The target was a CDGSH-type zinc-finger protein from Mucilaginibacter. Its site comprised short stretches of strand and the neighbouring loops, with a mixture of charged, polar and hydrophobic residues.

Target sequence: MEKTRLTINNNGSVKVDGDFEIVDAQGNVYGLQGRTVLSICRCGLSANKPFCDGSHKGHFEHDAIAFDLPPKKV

Starting antibody Fv: VH: DVQLQESGPSLVKPSQTLSLTCSVTGDSVTRDAWSWIRKFPGNRLEYMGYVSVKGGTLYNPSLKSRISITRDTSKNQYYLDLNSVTTEDTATYYCANILLDYWGQGTLVTVSA VL: DIVLTQSPATLSVTPGNSVSLSCRASQSVTDEFHWYQQKSHESPRLLIKYADTRASGIPSRFRGRGRGTRFRLSINSVETEDFGMYFCQQSDSDVYTFGGGTKLEIK

Co-folded model of the target and the binder:
């Protein structure tokens, strides 16, 4: 089984592609209406939070280059 | 109501720089991001890039070494410079906002010796 | 790049009949998928944004649907002002791309 893929777009959203559930802080499930690909907002400007509505375009700048997190402390 | 109008030369010689101006009315050029798009003969559309709210740019990689998009906030204008043009750059050029719901009328630029 | 393939290239229809235009993406895309109309000597006009939402002032006979890699634009009861070019466009990736267009013409 392939992993659900999260892609961090430059100047943009997190694209989520796969089999997943999204819940709020109380554990209630967001209705995805059959979507297996969607975008999570990183810009804070969406009128449809947590989902992207295009508001980041031209307003949010990030050059997303993958890196390794530091080792976890023991 | 946002309105956009392209201006610039209609004829450019090969190897020269194609320079176009988009005049923006009804909004400040600093309140949105602004795009250039071109339509080739044969109805192919190509997104060229944008200048962001903060003045940063994003360019189509196919044009990256040749394209520059800038703005002048005092004139409420933004600009396209395309270097080293060939006849393959003959197209109708449009300015538009980032969401592509407001477009200029377009200006035909012919690249010919 | 995300390649958008529109079909058919040309669609002939008698006014009053309904049509459906197809656009296929080379990889799965989000709802950031849009449809434009362009008539002769005019700029493109946004018809459908975010796959299924009509832009302001667009008649209800235009309907968008689809997700992932397959998107369609339907026009119910085509009117004479509907003839022209139709383009799909994605804004899912950093570099926006357009389909090659479908020409809607009178049969």
């Amino acid at each position: 089984m392939e992993k659900t893929r999260l892609t961090i777009n430059n100047n943009g959203s997190v694209k989520v592609d796969g089999d997943f559930e999204i819940v709020d802080a109380q554990g209630n499930v967001y209705g995805l209406q059959g979507r297996t690909v969607l975008s999570i907002c990183r810009c804070g400007l969406s009128a449809n939070k947590p989902f992207c509505d295009g508001s980041h375009k031209g307003h949010f700048e990030h050059d997303a280059i993958a890196f390794d997190l530091p080792p976890k402390k023991v | 109501d946002v309105q956009l109008q392209e201006s610039g030369p209609s004829l450019v010689k090969p190897s020269q720089t194609l320079s176009l101006t988009c005049s923006v009315t009804g909004d400040s050029v600093t309140r949105d991001a602004w795009s250039w798009i071109r339509k080739f003969p044969g109805n192919r559309l190509e997104y060229m890039g944008y200048v962001s709210v903060k003045g940063g740019t994003l360019y189509n990689p196919s044009l990256k070494s040749r394209i520059s998009i800038t703005r002048d906030t005092s004139k409420n204008q933004y600009y396209l410079d395309l270097n080293s043009v060939t006849t393959e750059d003959t197209a109708t050029y449009y300015c538009a906002n980032i969401l592509l719901d407001y477009w200029g009328q377009g200006t035909l630029v012919t690249v010919s010796a | 790049d995300i390649v958008l393939t529109q079909s058919p290239a040309t669609l002939s229809v008698t006014p009053g009949n309904s049509v459906s235009l197809s656009c296929r993406a080379s990889q799965s895309v989000t709802d950031e998928f849009h449809w434009y109309q362009q008539k002769s000597h005019e700029s493109p006009r946004l018809l459908i944004k975010y796959a299924d939402t009509r832009a302001s002032g667009i008649p209800s006979r235009f309907r968008g649907r689809g997700r992932g890699t397959r998107f369609r634009l339907s026009i119910n009861s085509v009117e004479t002002e509907d003839f022209g070019m139709y383009f799909c466009q994605q804004s899912d990736s950093d570099v926006y791309t357009f389909g090659g267009g479908t020409k809607l013409e009178i049969k």

All structures and outcomes described here were computed with a structural model, so they are plausible predictions that no measurement has verified. Antibody residues are marked VH or VL and numbered sequentially along each chain; unmarked residues belong to the target. Each round was compared with the baseline, the best design up to that point.

Round 1 introduced VL p.Ser28Arg into CDR-L1 of the starting design, which had no reliable pose from which to read contacts. The variant was expected to be a stronger binder and became the baseline. VL Arg28 formed a salt bridge with Asp17, lay against Val37, and hydrogen-bonded to Thr36 and, through its backbone, to Lys15. Its long, positive side chain probably anchored the loop by reaching an acid that serine could not.

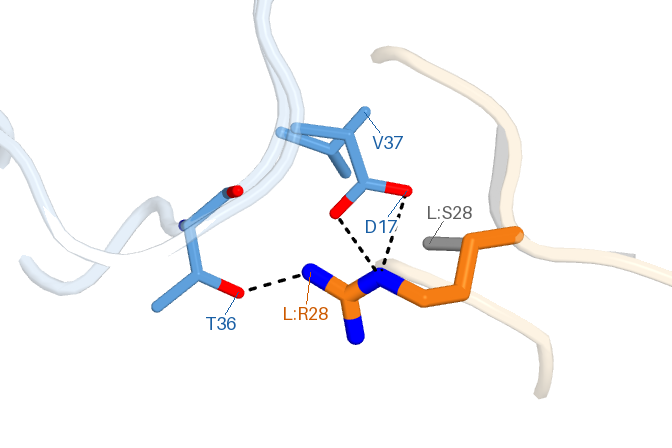
VL p.Ser28Arg is shown with Asp17, Thr36 and Val37, the old side chain in gray, the new in orange and target residues in blue. The close-ups each come from a single predicted structure, whose polar contacts are dashed; the text goes by what most predictions agree on, which may be fewer bonds.

Round 2 combined VH p.Leu58Lys, VL p.Tyr50His and VL p.Ser91Ala. VH Leu58 had grazed Asn11, VL Tyr50 had packed against Asp53 and bonded to its backbone, and the VL Ser91 backbone had bonded to Lys57. Predicted binding was about the same, and the baseline stood. VL Ala91 kept the backbone bond, which needed no particular side chain. VL His50 only brushed Asp53, and gains and losses elsewhere may have cancelled.

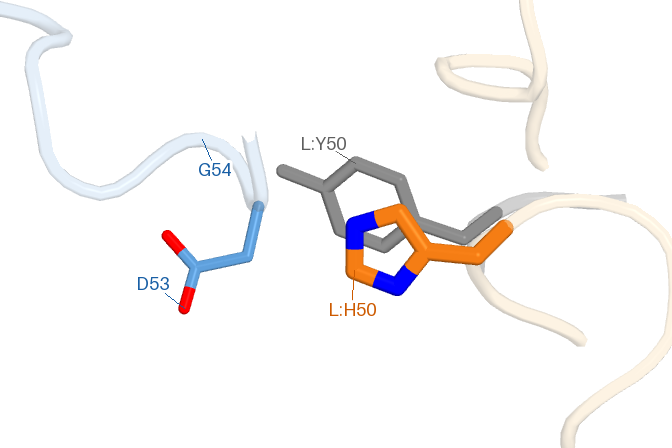
VL p.Tyr50His is shown with Asp53 and Gly54.

Round 3 made VH p.Ser52Thr, VH p.Leu99Lys and VL p.Glu32Asp. VH Ser52 had contacted Gly58 and Glu61, while Lys57 had packed against VH Leu99 and paired with VL Glu32. A stronger binder was expected, so all three were carried forward. VH Thr52 kept a hydrogen bond to Glu61 and added packing there, VL Asp32 preserved the salt bridge, and VH Lys99 merely skimmed Gly54. Threonine's extra methyl may have helped, but no mutation was isolated.

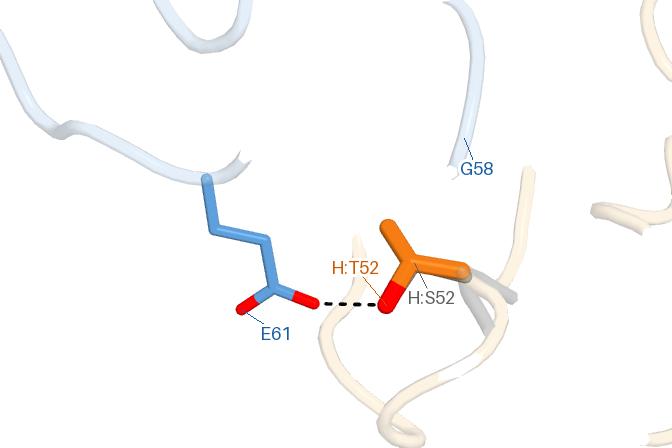
VH p.Ser52Thr is shown with Gly58 and Glu61.

Round 4 paired VH p.Ile98Val, at a residue resting on Lys57, with VL p.Ser93Asn, at one lacking steady contact. Expected binding hardly changed, and neither was kept. VH Val98 still met Lys57 and VL Asn93 grazed Asn9. VL Asp92 gained a hydrogen bond as VL Asp94 lost one, perhaps an even trade.

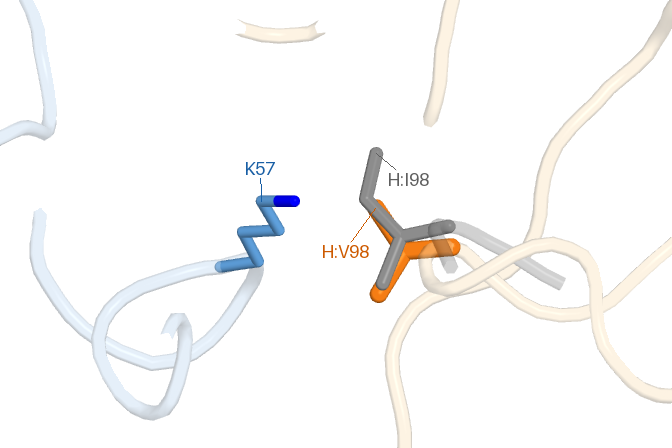
VH p.Ile98Val is shown with Lys57.

Round 5 applied VL p.Arg28Ser to the residue engaging Lys15, Asp17 and Val37. This reversion was expected to be a far weaker binder and was discarded. No dependable pose remained, which supported the arginine's role as an anchor.

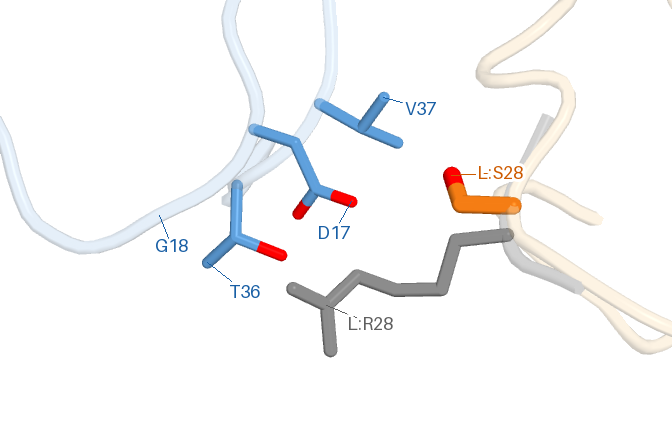
VL p.Arg28Ser is overlaid on the baseline pose with Asp17, Gly18, Thr36 and Val37.

Round 6 tested VH p.Ile98Val alone, where isoleucine had packed against Lys57. The prediction was for a comparable binder, and isoleucine stayed. Valine maintained the packing, suggesting that the extra carbon was dispensable.

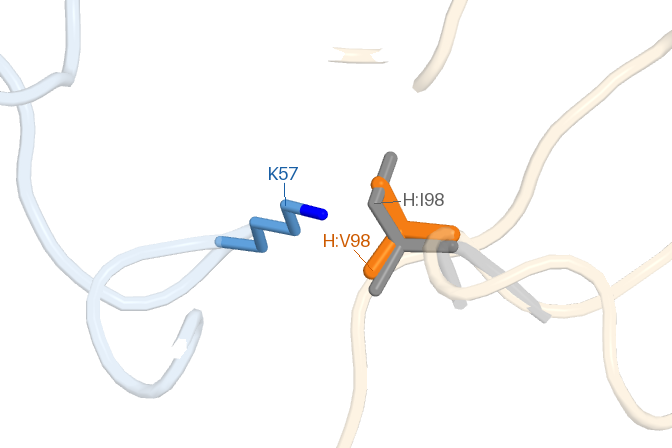
VH p.Ile98Val is shown beside Lys57.

Round 7 brought VH p.Ala33Thr and VH p.Lys99His; the alanine had rested on Gly58 and the lysine had skimmed Gly54. Expected to be a weaker binder, the variant was dropped. Yet VH Thr33 added a hydrogen bond to the Gly58 backbone and VH His99 packed against Lys57, so the contacts did not explain the decline.

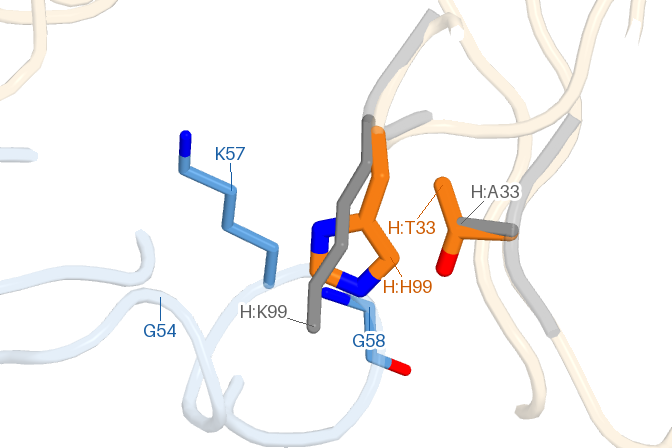
VH p.Ala33Thr and VH p.Lys99His are shown with Gly54, Lys57 and Gly58.

Round 8 joined VL p.Val29Ile and VL p.Thr30Glu. The valine had lightly touched Lys15 and Val37, while the threonine had packed against both and Leu38. A weaker binder was expected, and the baseline held. The variant could not be placed reliably. A charged glutamate may have suited the partly hydrophobic patch poorly, although the isoleucine could also have contributed.

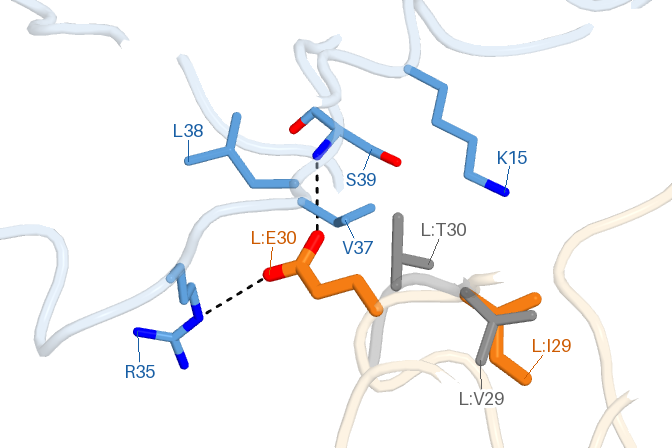
VL p.Thr30Glu and VL p.Val29Ile are shown with Lys15, Arg35, Val37, Leu38 and Ser39.

Round 9 tried VH p.Arg31Thr, at a marginal contact with His59, and VL p.Thr30Tyr, on the Lys15, Val37 and Leu38 patch. The pair was expected to give a much weaker binder and was set aside. No clear pose emerged, possibly because the ring crowded the patch, though the two effects were not separated.

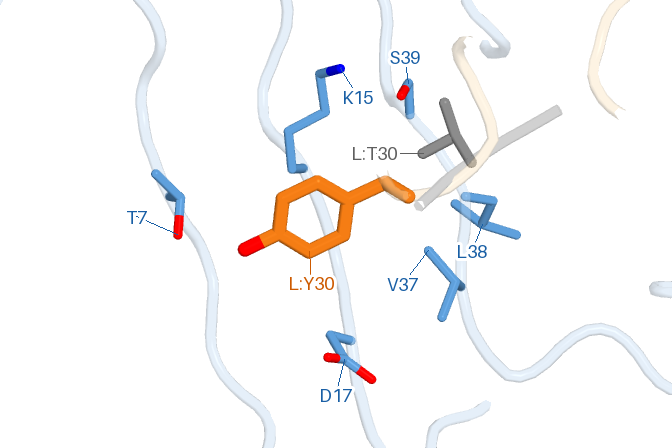
VL p.Thr30Tyr is shown with Thr7, Lys15, Asp17, Val37, Leu38 and Ser39.

Round 10 combined VH p.Leu58Phe with VL p.Ser93Asn. The leucine had brushed Asn10 and Asn11, and the serine had no steady partner. This design was expected to be a stronger binder and became the baseline. VH Phe58 made no lasting contact and VL Asn93 only grazed Asn9, but the VL Asp92 backbone bonded to Asn9 and VL Asp94 to Asn11, while some other contacts lapsed. The benefit was probably indirect, and the same asparagine had brought no evident gain in round 4.

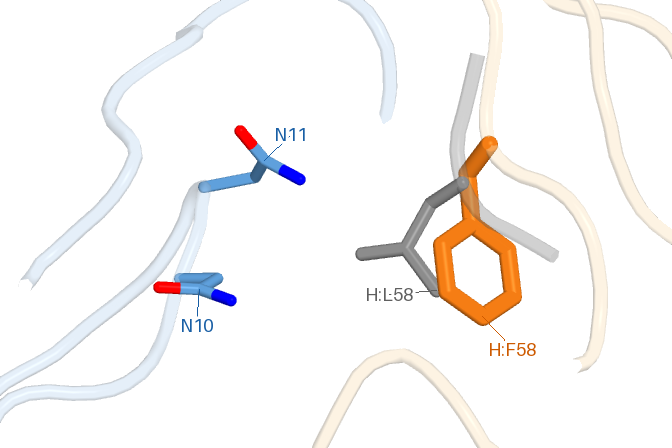
VH p.Leu58Phe is shown with Asn10 and Asn11.

Round 11 made VH p.Tyr50Leu, VH p.Ile98Phe and VH p.Lys99Leu. The isoleucine had packed against Lys57, whereas the tyrosine and lysine had scarcely reached Asn11 and Gly54, respectively. The expectation was a far weaker binder, and none was retained. The pose became uncertain. Since earlier designs had docked with VH Leu99, suspicion fell more on the added bulk beside Lys57 or the lost tyrosine.

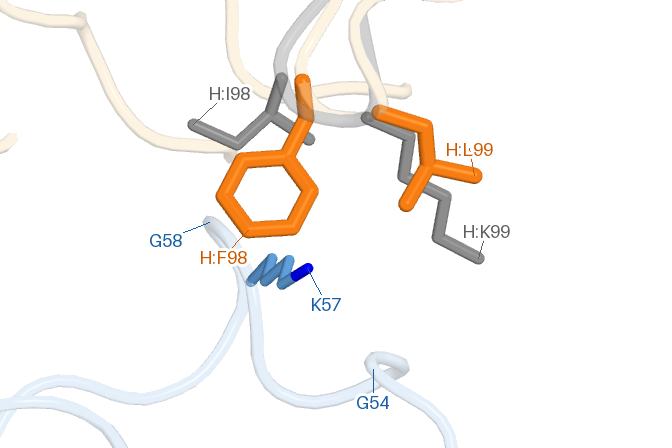
VH p.Ile98Phe and VH p.Lys99Leu are overlaid on the baseline pose with Gly54, Lys57 and Gly58.

Round 12 paired VH p.Val53Thr with VL p.Asp92Ser. The valine had lain against Gly58 and His59, and the aspartate had formed a salt bridge with Lys15. The result, expected to be a weaker binder, was not kept. Both positions retained their backbone hydrogen bonds, and VH Thr53 traded packing on Gly58 for another bond to it. VL Ser92 no longer engaged Lys15, a plausible but unisolated cause.

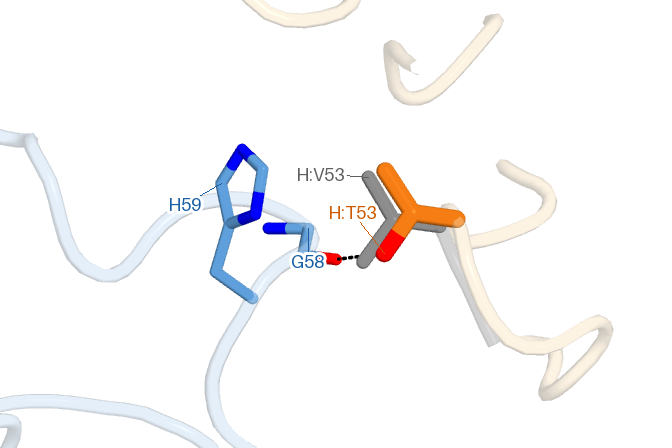
VH p.Val53Thr is shown with Gly58 and His59.

Round 13 introduced only VL p.Thr30Met, where threonine had touched Lys15 and Leu38. Methionine was expected to make a weaker binder, so threonine remained. The new side chain kept both contacts and added Ser39. The contacts alone did not account for this, but a compact, branched residue may have fitted better than a long, flexible one.

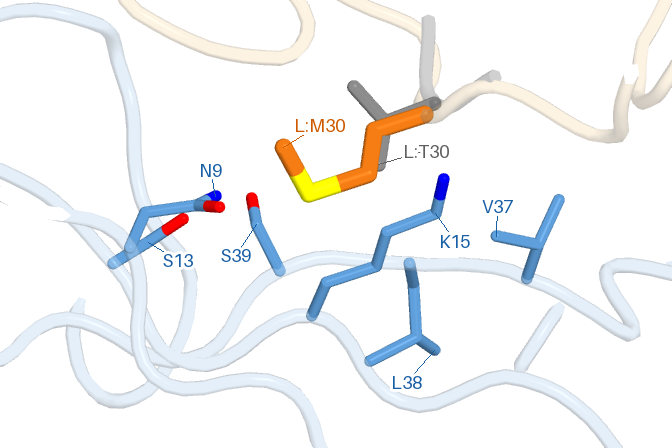
VL p.Thr30Met is shown with Asn9, Ser13, Lys15, Val37, Leu38 and Ser39.

Round 14 combined VH p.Val53His, at the Gly58 and His59 contact, with VL p.Val29Asp and VL p.Thr30Ser, which together faced Lys15, Val37 and Leu38. A weaker binder was predicted, leaving the baseline unchanged. VH His53 lost the backbone bond to Gly58, and VL Ser30 bonded to Ser39 but left Lys15. VL Arg28 also lost a bond to Thr36, so the cost may have been spread over both chains.

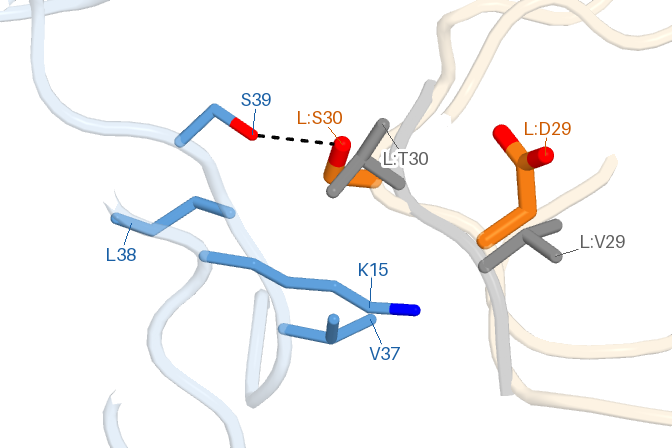
VL p.Thr30Ser and VL p.Val29Asp are shown with Lys15, Val37, Leu38 and Ser39.

Round 15 made VH p.Gly56Glu and VL p.Asn93Gly, at residues that had just reached Glu61 and Asn9, respectively. The variant was expected to be a much weaker binder and was rejected. VH Glu56 sat close to Glu61, and CDR-L3 lost hydrogen bonds to Asn9 and Asn11. Charge repulsion and a loop loosened by glycine were both plausible causes.

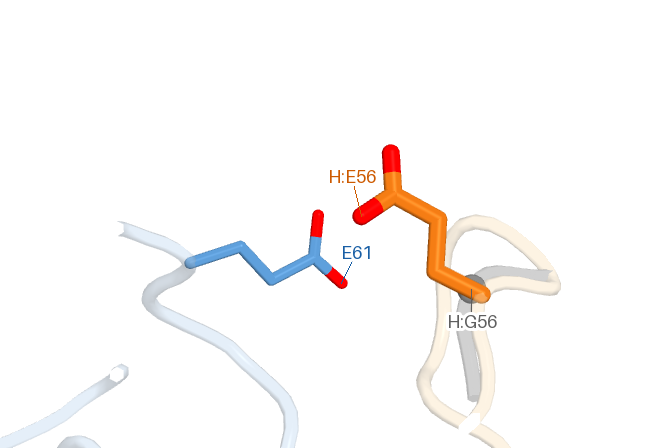
VH p.Gly56Glu is shown with Glu61.

Round 16 brought VH p.Tyr50Leu, VH p.Val53Leu and VL p.Thr30His. The tyrosine had grazed Asn11, the valine had held Gly58 and His59, and the threonine had met Lys15 and Leu38. A far weaker binder was expected, and all were dropped. There was no trustworthy pose; larger residues may have crowded the two packing sites.

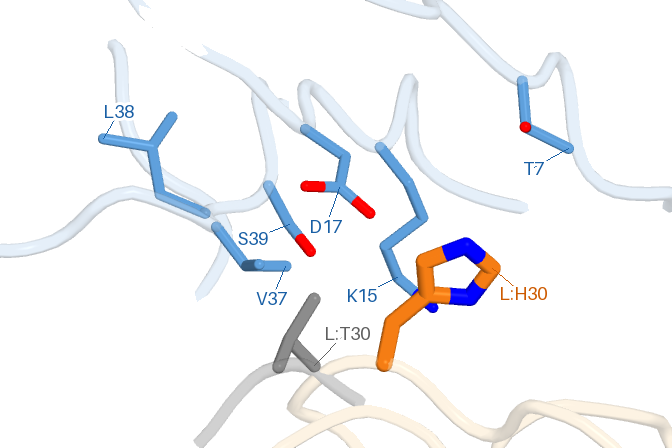
VL p.Thr30His is shown with Thr7, Lys15, Asp17, Val37, Leu38 and Ser39.

Round 17 tried VH p.Ala33Phe, VH p.Ile98Glu and VL p.His34Arg. The alanine had packed against Gly58 and the isoleucine against Lys57, which the histidine had brushed. Together they were expected to yield a far weaker binder, and the baseline stayed. No settled pose was found, perhaps because bulk and charge were forced into a snug region.

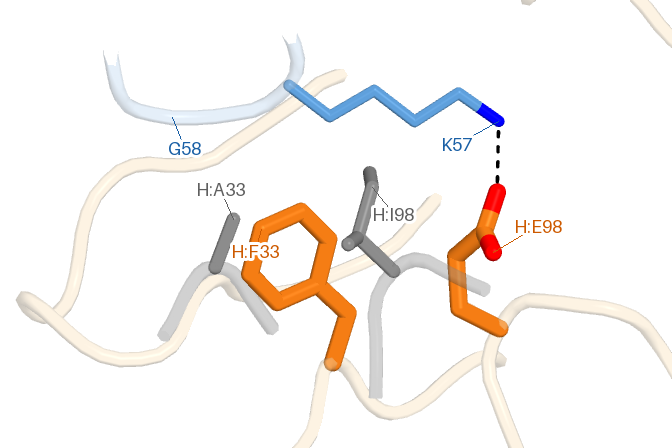
VH p.Ile98Glu and VH p.Ala33Phe are shown with Lys57 and Gly58.

Round 18 paired VH p.Thr52Asn, at the contact with Gly58 and Glu61, with VL p.Ala51Leu, at a position without a steady partner. The variant was expected to be a stronger binder and became the baseline. VH Asn52 kept the Gly58 packing and the Glu61 hydrogen bond, while VL Leu51 made no lasting contact. No contact was gained and a few were lost, leaving the improvement unexplained.

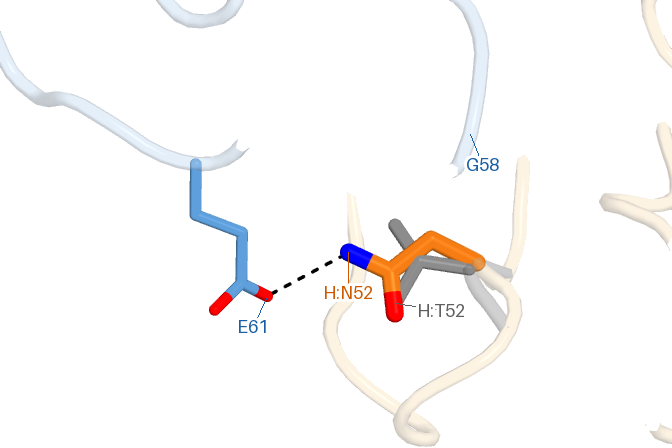
VH p.Thr52Asn is shown with Gly58 and Glu61.

That design was the best overall, carrying VH Asn52, VH Phe58, VH Lys99, VL Arg28, VL Asp32, VL Leu51 and VL Asn93. It was expected to be a far stronger binder than the start, although its interface was predicted with only moderate confidence.

Final design: VH: DVQLQESGPSLVKPSQTLSLTCSVTGDSVTRDAWSWIRKFPGNRLEYMGYVNVKGGTFYNPSLKSRISITRDTSKNQYYLDLNSVTTEDTATYYCANIKLDYWGQGTLVTVSA VL: DIVLTQSPATLSVTPGNSVSLSCRASQRVTDDFHWYQQKSHESPRLLIKYLDTRASGIPSRFRGRGRGTRFRLSINSVETEDFGMYFCQQSDNDVYTFGGGTKLEIK

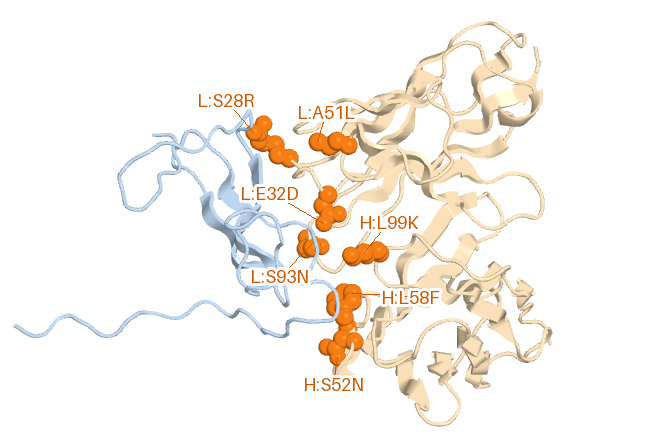
The final complex is shown with the target in pale blue, the binder in pale orange and side chains differing from the start as orange spheres.

The predictions favored, most clearly, VL Arg28 reaching Asp17, Thr36 and Val37. They also favored acids opposite the target's basic residues: VL Asp32 at Lys57, VL Asp92 at Lys15 and the never-varied VL Asp31 at Arg35. Packing came from compact side chains, with VL Thr30 on Lys15 and Leu38, VH Val53 on Gly58 and His59, and isoleucine or valine at VH position 98 on Lys57. VH position 52 suited a small hydrogen-bond donor facing Glu61.

The predictions disfavored serine in place of VL Arg28 and methionine in place of VL Thr30. On the less certain evidence of combined mutations, they also argued against other replacements of VL Thr30, changes to VH Val53, an acid beside Glu61, and aromatic bulk against Lys57 and Gly58. Added contacts alone were no assurance of stronger predicted binding.